# Designing a nanobody against an Inquilinus carrier domain

The target is a carrier domain-containing protein from Inquilinus, possibly just one domain of it.

Target sequence: MANGAKPTQEQIQAAARDLLAPLLDMEAKDIDLSRNLPDCGLNSILAVQLASGLREKLGIEVPSELVLRSRTVGELSRALAAQA

Starting nanobody: QVQLVESGGGLVQAGGSLRLSCAASGYISSTVVMGWYRQAPGKERELVAGIDTRNGNTYYADSVKGRFTISRDNAKNTVYLQMNSLKPEDTAVYYCAALVFRGSFTRYWGQGTQVTVSS

Structure prediction before any mutation:
Amino acid sequence: MANGAKPTQEQIQAAARDLLAPLLDMEAKDIDLSRNLPDCGLNSILAVQLASGLREKLGIEVPSELVLRSRTVGELSRALAAQA
Amino acid sequence: QVQLVESGGGLVQAGGSLRLSCAASGYISSTVVMGWYRQAPGKERELVAGIDTRNGNTYYADSVKGRFTISRDNAKNTVYLQMNSLKPEDTAVYYCAALVFRGSFTRYWGQGTQVTVSS
């Protein structure tokens, strides 16, 4: 099944935006793919929580270090989609 | 639902110290981060310090590193902010915050406590 157990990049993007909105006190629609997340308040503690939330929602491995070095939703979702 | 009660604010001379406390009640086992934000007149609210409730890791804004220390009493679900070497620039309303995860994230805020540092 092409879309069975593995999320698409678009599904990762949507999940990340939905989790980031309350983490950063923003609306999901205001978190576009190129928005610099550290400038919005993403720090090392919140990155760990984002990784944890993504693992739960998507059922995939999400290294916390990858979340820390990915500065945008676009970068994060591309990296996570590539590791499957 | 989480309730947060701050205490310990007040007026202090520059160079002095204050200790803020924040007691949390409610969804305590689902609280993943606790921390302190501050808002000075005419400025945006900013994160000052945070602590991960599971592993104890901490975060500090650059403006307070070396002067402020966040700690947590796990038994009482209370976080503290020890503020040393206070400056007039630290004058603000300080808000306790808790980040809760139950399928999604929710942030809860206390009512705030005023800290005023006189020169």
């Amino acid at each position: 099944m092409a879309n069975g157990a593995k999320p698409t990049q678009e599904q990762i993007q949507a999940a990340a935006r939905d989790l980031l909105a309350p983490l950063l006190d923003m609306e999901a629609k205001d978190i576009d793919l190129s928005r610099n997340l550290p400038d919005c308040g993403l720090n090392s503690i919140l990155a760990v929580q984002l990784a944890s939330g993504l693992r739960e929602k998507l059922g995939i491995e999400v290294p916390s270090e990858l979340v820390l070095r990915s500065r945008t939703v676009g970068e994060l979702s591309r990296a996570l989609a590539a590791q499957a | 639902q989480v309730q947060l009660v701050e205490s310990g604010g007040g007026l202090v001379q520059a160079g002095g110290s204050l200790r803020l406390s924040c007691a949390a009640s409610g969804y305590i086992s689902s609280t993943v981060v606790m921390g302190w934000y501050r808002q000075a007149p005419g400025k945006e609210r900013e994160l000052v310090a945070g602590i991960d409730t599971r592993n104890g890791n901490t975060y500090y804004a650059d403006s307070v590193k070396g002067r402020f220390t966040i700690s947590r009493d796990n038994a009482k679900n209370t976080v503290y902010l020890q503020m040393n070497s206070l400056k007039p620039e630290d004058t603000a309303v300080y808000y306790c915050a808790a980040l809760v995860f139950r399928g999604s994230f929710t942030r809860y805020w206390g009512q705030g406590t005023q800290v005023t540092v006189s020169s």

Numbering is sequential along each chain, not by an antibody scheme. Every structure and binding outcome here is computed; nothing has been measured.

The nanobody sits on a largely helical surface. From CDR1 and CDR2, Val32, Val33 and Asp52 meet the target's Gln49, while Val33 and Tyr59 cover its Ile45. CDR3 lays Leu99, Phe101 and Phe105 across a patch including the target's Leu19, Leu23 and Gly53, and Arg107 reaches the Leu23 backbone.

Each step makes swaps in the parent sequence, the best design so far. Swapped residues are always the binder's, and their contacts the target's.

## Step 1

Val33, resting on Ile45 and Gln49, goes to Pro, and Thr106, with no steady contact, to Glu. In silico, affinity falls far below the parent's. No reliable pose emerges; proline may distort the backbone beside Ile45.

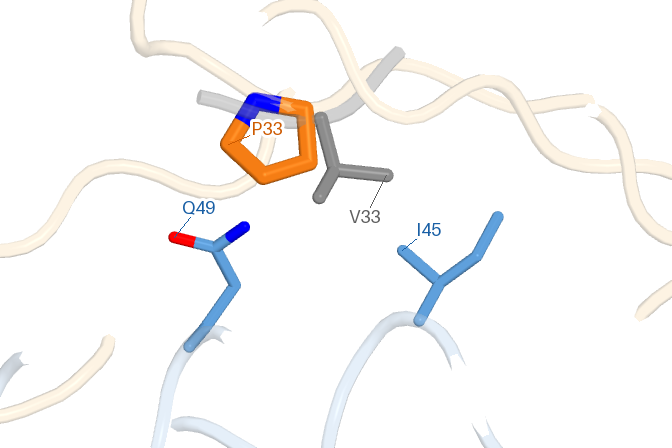
Val33 to Pro near Ile45 and Gln49, with old side chains gray, new ones orange and target residues blue. Each close-up shows one of several predicted models, with close polar atoms joined by dashes; the text counts only contacts that most of the models share.

## Step 2

Thr58 to Ala alters a marginal contact with Ile45, and Phe101 to Pro replaces a ring lying on Gly53 and Glu56. One would expect much weaker binding. The placement becomes uncertain, perhaps because proline cannot cover the flat patch that glycine leaves on a helix.

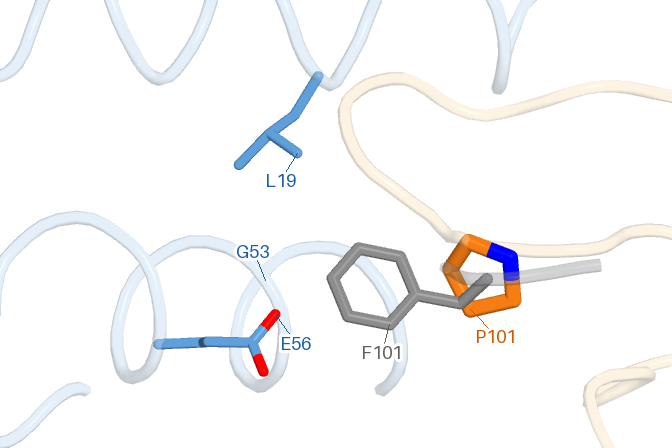
Phe101 to Pro beside Leu19, Gly53 and Glu56.

## Step 3

The swaps are Val33 to Lys, Tyr59 to Thr, Phe101 to Leu and Ser104 to Gly. Tyr59 covers Asn43 and Ile45, and Ser104 grazes Pro22. The set is predicted to underperform the parent badly. It finds no dependable pose, plausibly because two rings vanish and a charge lands beside Ile45.

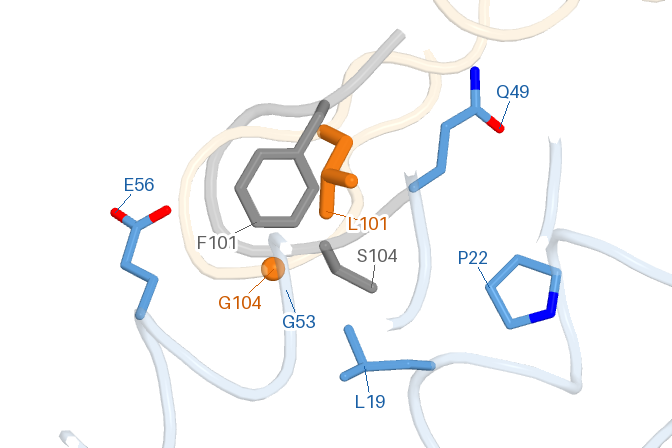
Phe101 to Leu and Ser104 to Gly near Pro22, Gly53 and Glu56.

## Step 4

Gly50, just brushing Ile45, goes to Trp, with Tyr59 to His, Leu99 to Phe and Phe105 to Leu. Leu99 touches Leu23 and Gln49; Phe105 touches both, plus Leu19 and Pro22. According to the prediction, binding is far worse. With no settled pose, crowding and lost packing are both possible causes.

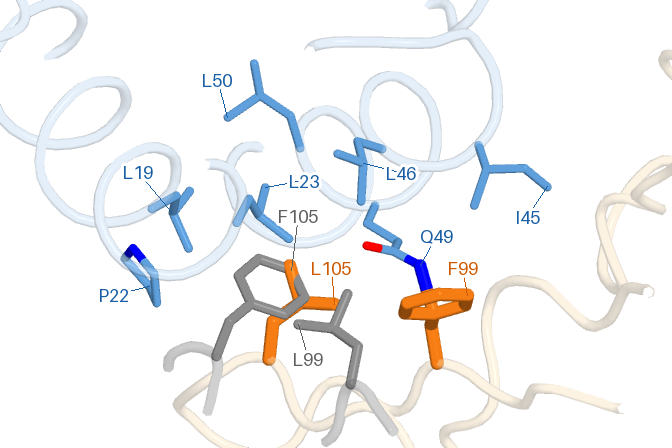
Phe105 to Leu and Leu99 to Phe around Leu19, Leu23 and Gln49.

## Step 5

Gly50 to His adds bulk near Ile45, and Leu99 to Lys changes a Leu23 contact. These swaps make the modelled binding much poorer. The pose is unresolved; burying lysine against a leucine is probably costly, though histidine may also intrude.

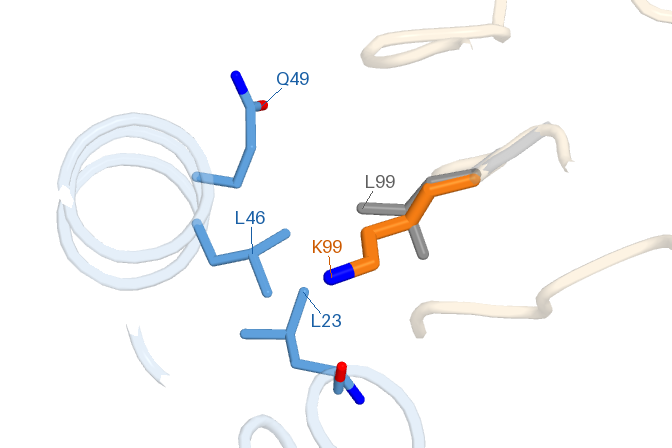
Leu99 to Lys near Leu23, Leu46 and Gln49.

## Step 6

Val32, against Gln49, goes to Thr, and Phe105, on the Leu19 and Leu23 patch, to Ser. Computed affinity declines sharply, and no convincing complex forms. The likelier cause is serine, too small and polar to cover that greasy surface.

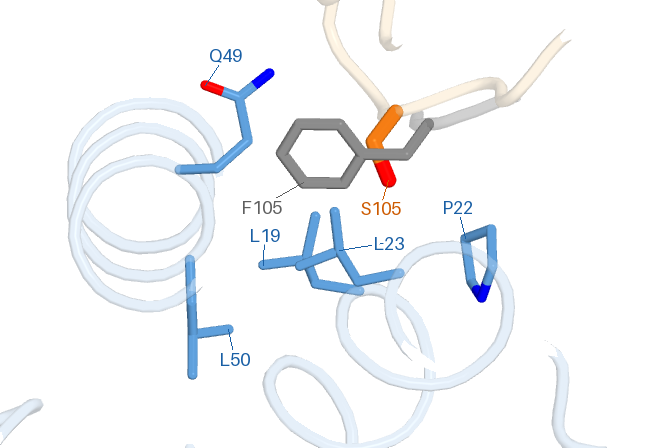
Phe105 to Ser facing Leu19, Pro22 and Leu23.

## Step 7

Ser104, at the edge of Pro22, goes to Arg, and Arg107, hydrogen-bonded to the Leu23 backbone, to Tyr. One would expect tighter binding than the parent's.

Tyr107 rests on Leu23, Phe101 gains contact with Leu19, and Arg104 has no steady partner. Extra hydrophobic packing may outweigh the lost hydrogen bond. Both swaps are carried forward.

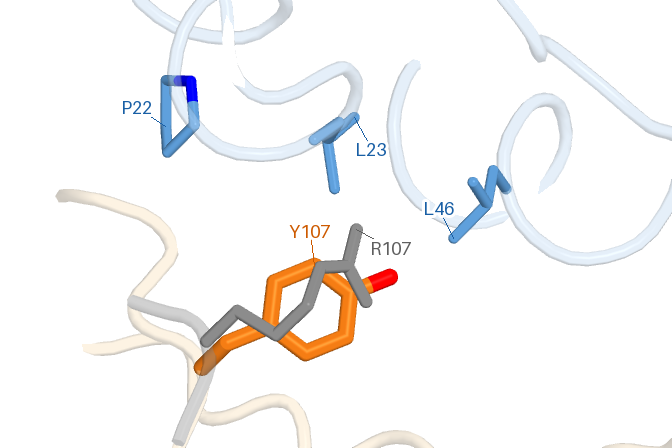
Arg107 to Tyr by Pro22, Leu23 and Leu46.

## Step 8

Asn57, skimming Ile45, goes to Tyr. Three residues on Leu23 also change: Leu99 to Arg, Phe105 to Leu and Tyr107 to Phe. The set is predicted to fall well short of the new parent. No clear pose appears, possibly because charge and a smaller side chain disrupt the hydrophobic cluster.

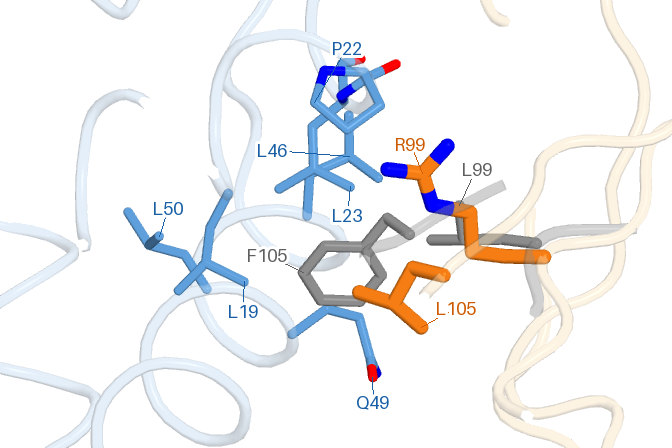
Phe105 to Leu and Leu99 to Arg near Leu19, Leu23 and Gln49.

## Step 9

Thr31, without a steady contact, goes to Ile, and Phe101, on Leu19, Gly53 and Glu56, to Tyr. According to the prediction, binding is about the same.

Tyr101 keeps the packing and hydrogen-bonds to Glu56, while Ile31 stays unengaged. The new bond may merely replace one with water. The parent stays.

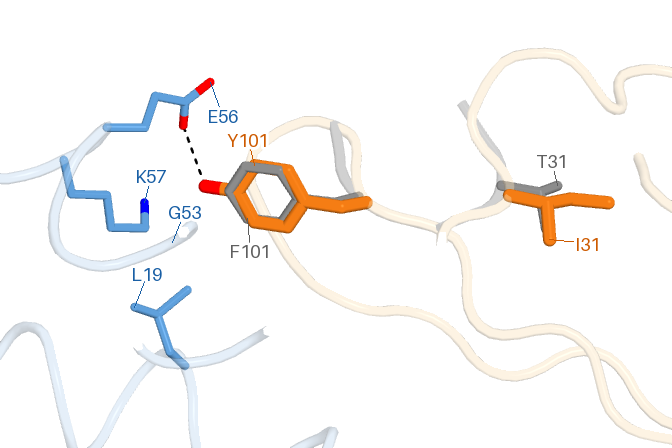
Phe101 to Tyr and Thr31 to Ile, with Leu19, Gly53 and Glu56.

## Step 10

Tyr59, over Asn43 and Ile45, goes to Trp, alongside Leu99 to Pro, Phe101 to Ser and Tyr107 to Phe, which face Leu23 and Gly53. The swaps greatly weaken predicted binding. The binder's position is uncertain; proline may bend CDR3 while serine uncovers Gly53.

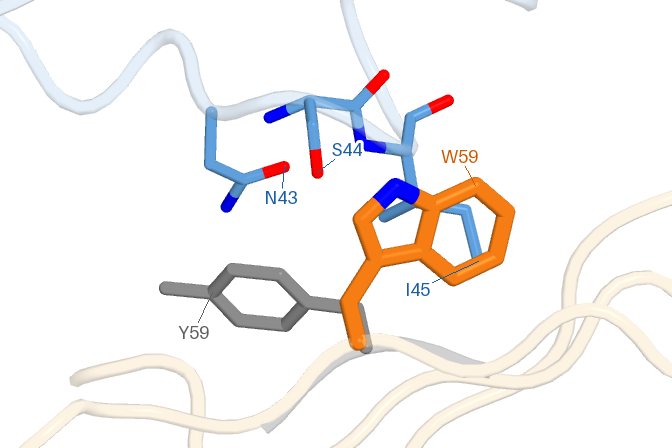
Tyr59 to Trp beside Asn43, Ser44 and Ile45.

## Step 11

Asp52, hydrogen-bonded to Gln49, goes to Asn, and Gly103, lightly touching Leu19, Glu56 and Lys57, to Asn. Over Leu23, Phe105 goes to Tyr and Tyr107 to Thr. In silico, affinity drops steeply. No trustworthy pose remains, perhaps because the hydrophobic patch now meets more polar groups.

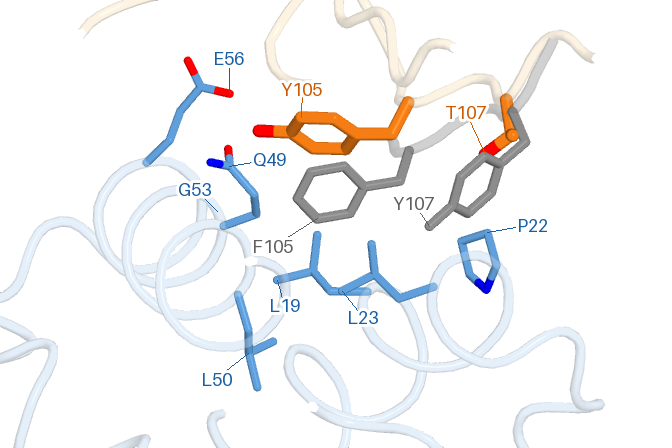
Phe105 to Tyr and Tyr107 to Thr near Leu19, Pro22 and Leu23.

## Step 12

Asn57 to Ser changes a faint Ile45 contact, and Tyr107 to Arg restores the original residue at Leu23. One would expect weaker binding.

Ser57 remains peripheral, and Arg107 hydrogen-bonds to the Pro22 and Leu23 backbone. Arg104 is still present, which suggests that tyrosine drove the gain in step 7.

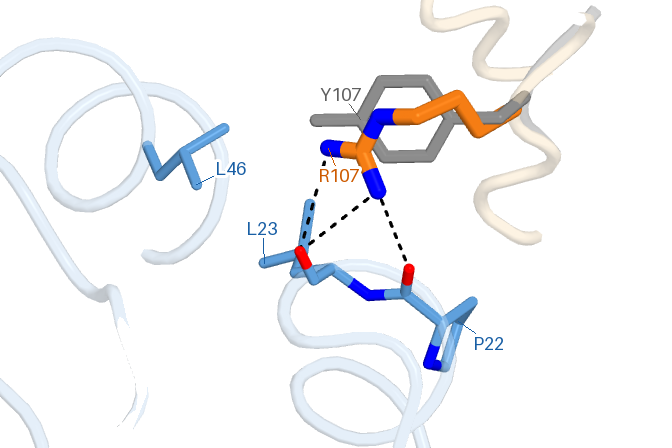
Tyr107 to Arg near Pro22, Leu23 and Leu46.

## Step 13

Four packing residues, spanning Ile45, Leu23 and Gly53, change: Tyr59 to Arg, Leu99 to Ile, Phe101 to Tyr and Phe105 to Tyr. The set is predicted to trail the parent by far, with no secure pose. Since step 9 tolerates Tyr101, suspicion falls on the other three.

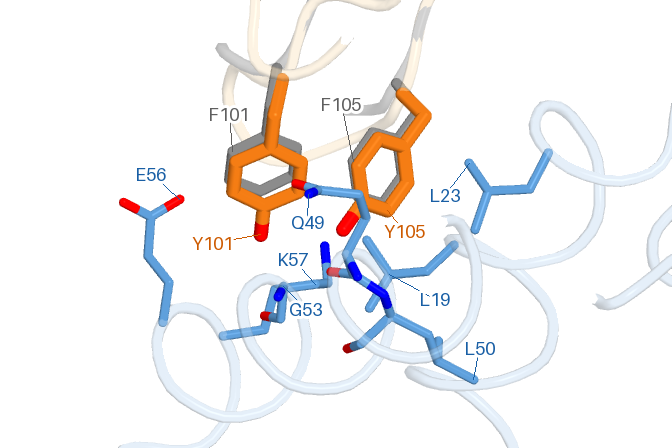
Phe105 to Tyr and Phe101 to Tyr by Leu19, Leu23 and Glu56.

## Step 14

Around Ile45, Val33 goes to Leu, Asn57 to Lys and Tyr59 to His; over Leu19 and Leu23, Phe105 goes to Trp. According to the prediction, binding is much worse. The complex is poorly defined, and the larger leucine and tryptophan may overfill snug sites.

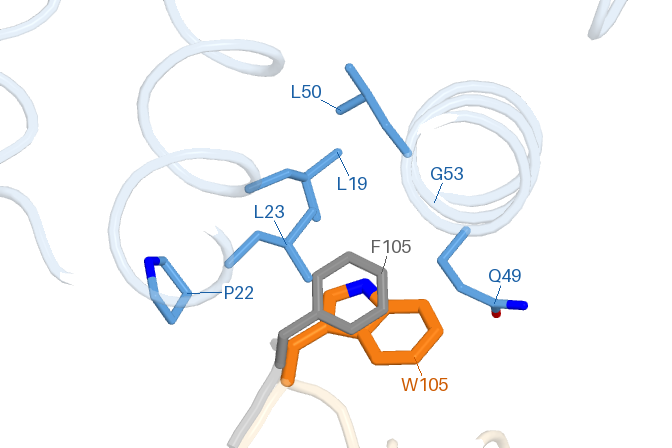
Phe105 to Trp against Leu19, Pro22 and Leu23.

## Step 15

Four neighbors of Gln49 or Leu23 change: Val32 to Leu, Asp52 to Glu, Leu99 to Gly and Phe105 to Leu. The swaps make modelled binding far poorer, leaving no credible pose. Longer side chains may crowd Gln49 while shorter ones expose Leu23.

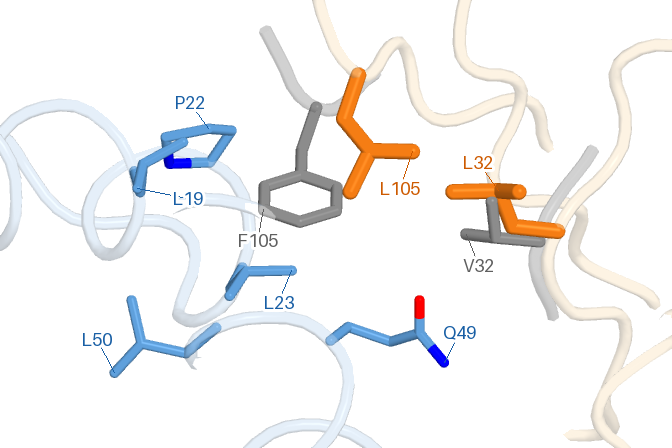
Phe105 to Leu and Val32 to Leu near Leu23 and Gln49.

## Step 16

Val32, on Gln49, goes to Thr, and Phe101, on Leu19, Gly53 and Glu56, to Tyr. Thr106, lacking a steady contact, goes to Tyr, and Tyr107, on Leu23, to Lys. In silico, affinity improves over the parent.

Thr32 hydrogen-bonds to Gln49. Tyr101 bonds to Glu56 but leaves Leu19, and Tyr106 finds no steady partner. Lys107 bonds to the Pro22 and Leu23 backbone and forms a salt bridge with Asp25, which Arg107 did not. These polar pairings plausibly help, though no swap is isolated. All four are carried forward.

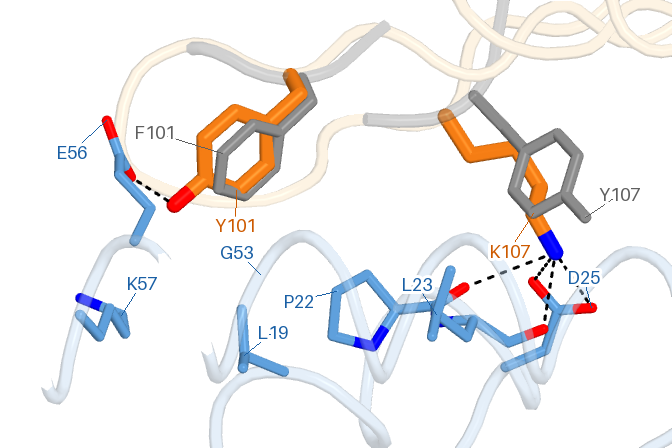
Phe101 to Tyr and Tyr107 to Lys with Leu23, Asp25 and Glu56.

## Step 17

Asn57, grazing Ile45, goes to Leu, and Tyr59, covering Asn43 and Ile45, to Asp. One would expect weaker binding than the parent's.

Leu57 packs against Ile45, Asp59 keeps both neighbors and hydrogen-bonds to Ser44, and the binder's Arg54 bonds to Gln49. The added contacts do not explain the decline; trading a ring for a charge beside Ile45 may cost more than they return.

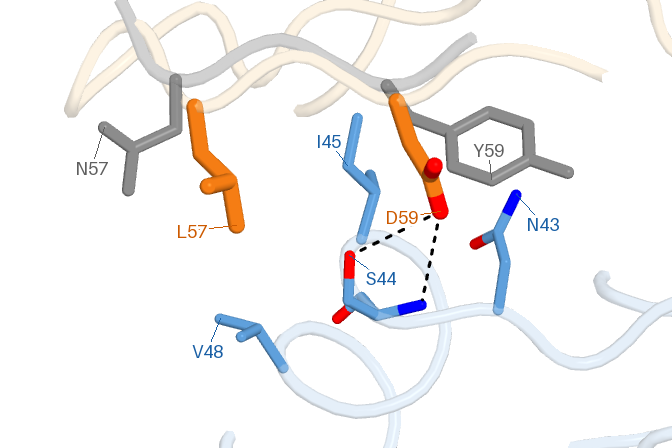
Tyr59 to Asp and Asn57 to Leu near Asn43, Ser44 and Ile45.

## What this target wants

The best design comes from step 16 and carries Thr32, Tyr101, Arg104, Tyr106 and Lys107. It is predicted to bind far better than the start, with a confidently modelled interface.

Final nanobody: QVQLVESGGGLVQAGGSLRLSCAASGYISSTTVMGWYRQAPGKERELVAGIDTRNGNTYYADSVKGRFTISRDNAKNTVYLQMNSLKPEDTAVYYCAALVYRGRFYKYWGQGTQVTVSS

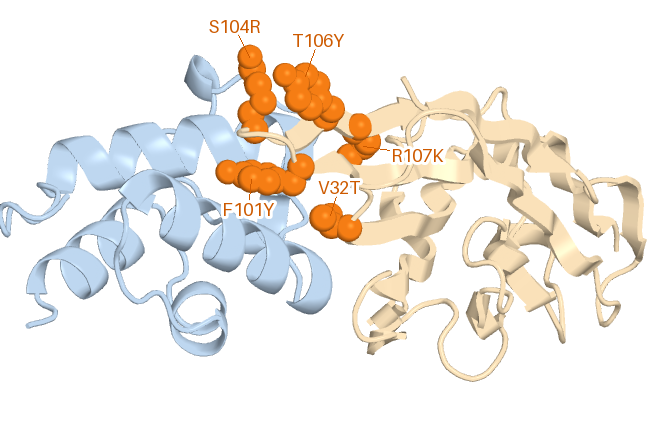
The final complex, with the target pale blue, the binder pale orange and side chains that differ from the start as orange spheres.

The predictions favor a preserved hydrophobic center: the binder's Leu99 and Phe105 over the target's Leu23, and its Val33 and Tyr59 over Ile45. Every variant altering these fares worse, though always alongside other swaps. Binder position 101 suits an aromatic ring, Phe or Tyr, over the target's Gly53.

Around that center, they favor matched polar groups: the binder's Thr32 and Asp52 for the target's Gln49, the Gly103 backbone for Lys57, and Lys107 for Asp25 and the nearby backbone. Tyrosine also serves at 107, apparently better than arginine.

They argue against prolines at contact positions, charges against the target's leucines or Ile45, bulk at binder position 50, and resizing Phe105. Additional hydrogen bonds alone do not ensure better predicted binding.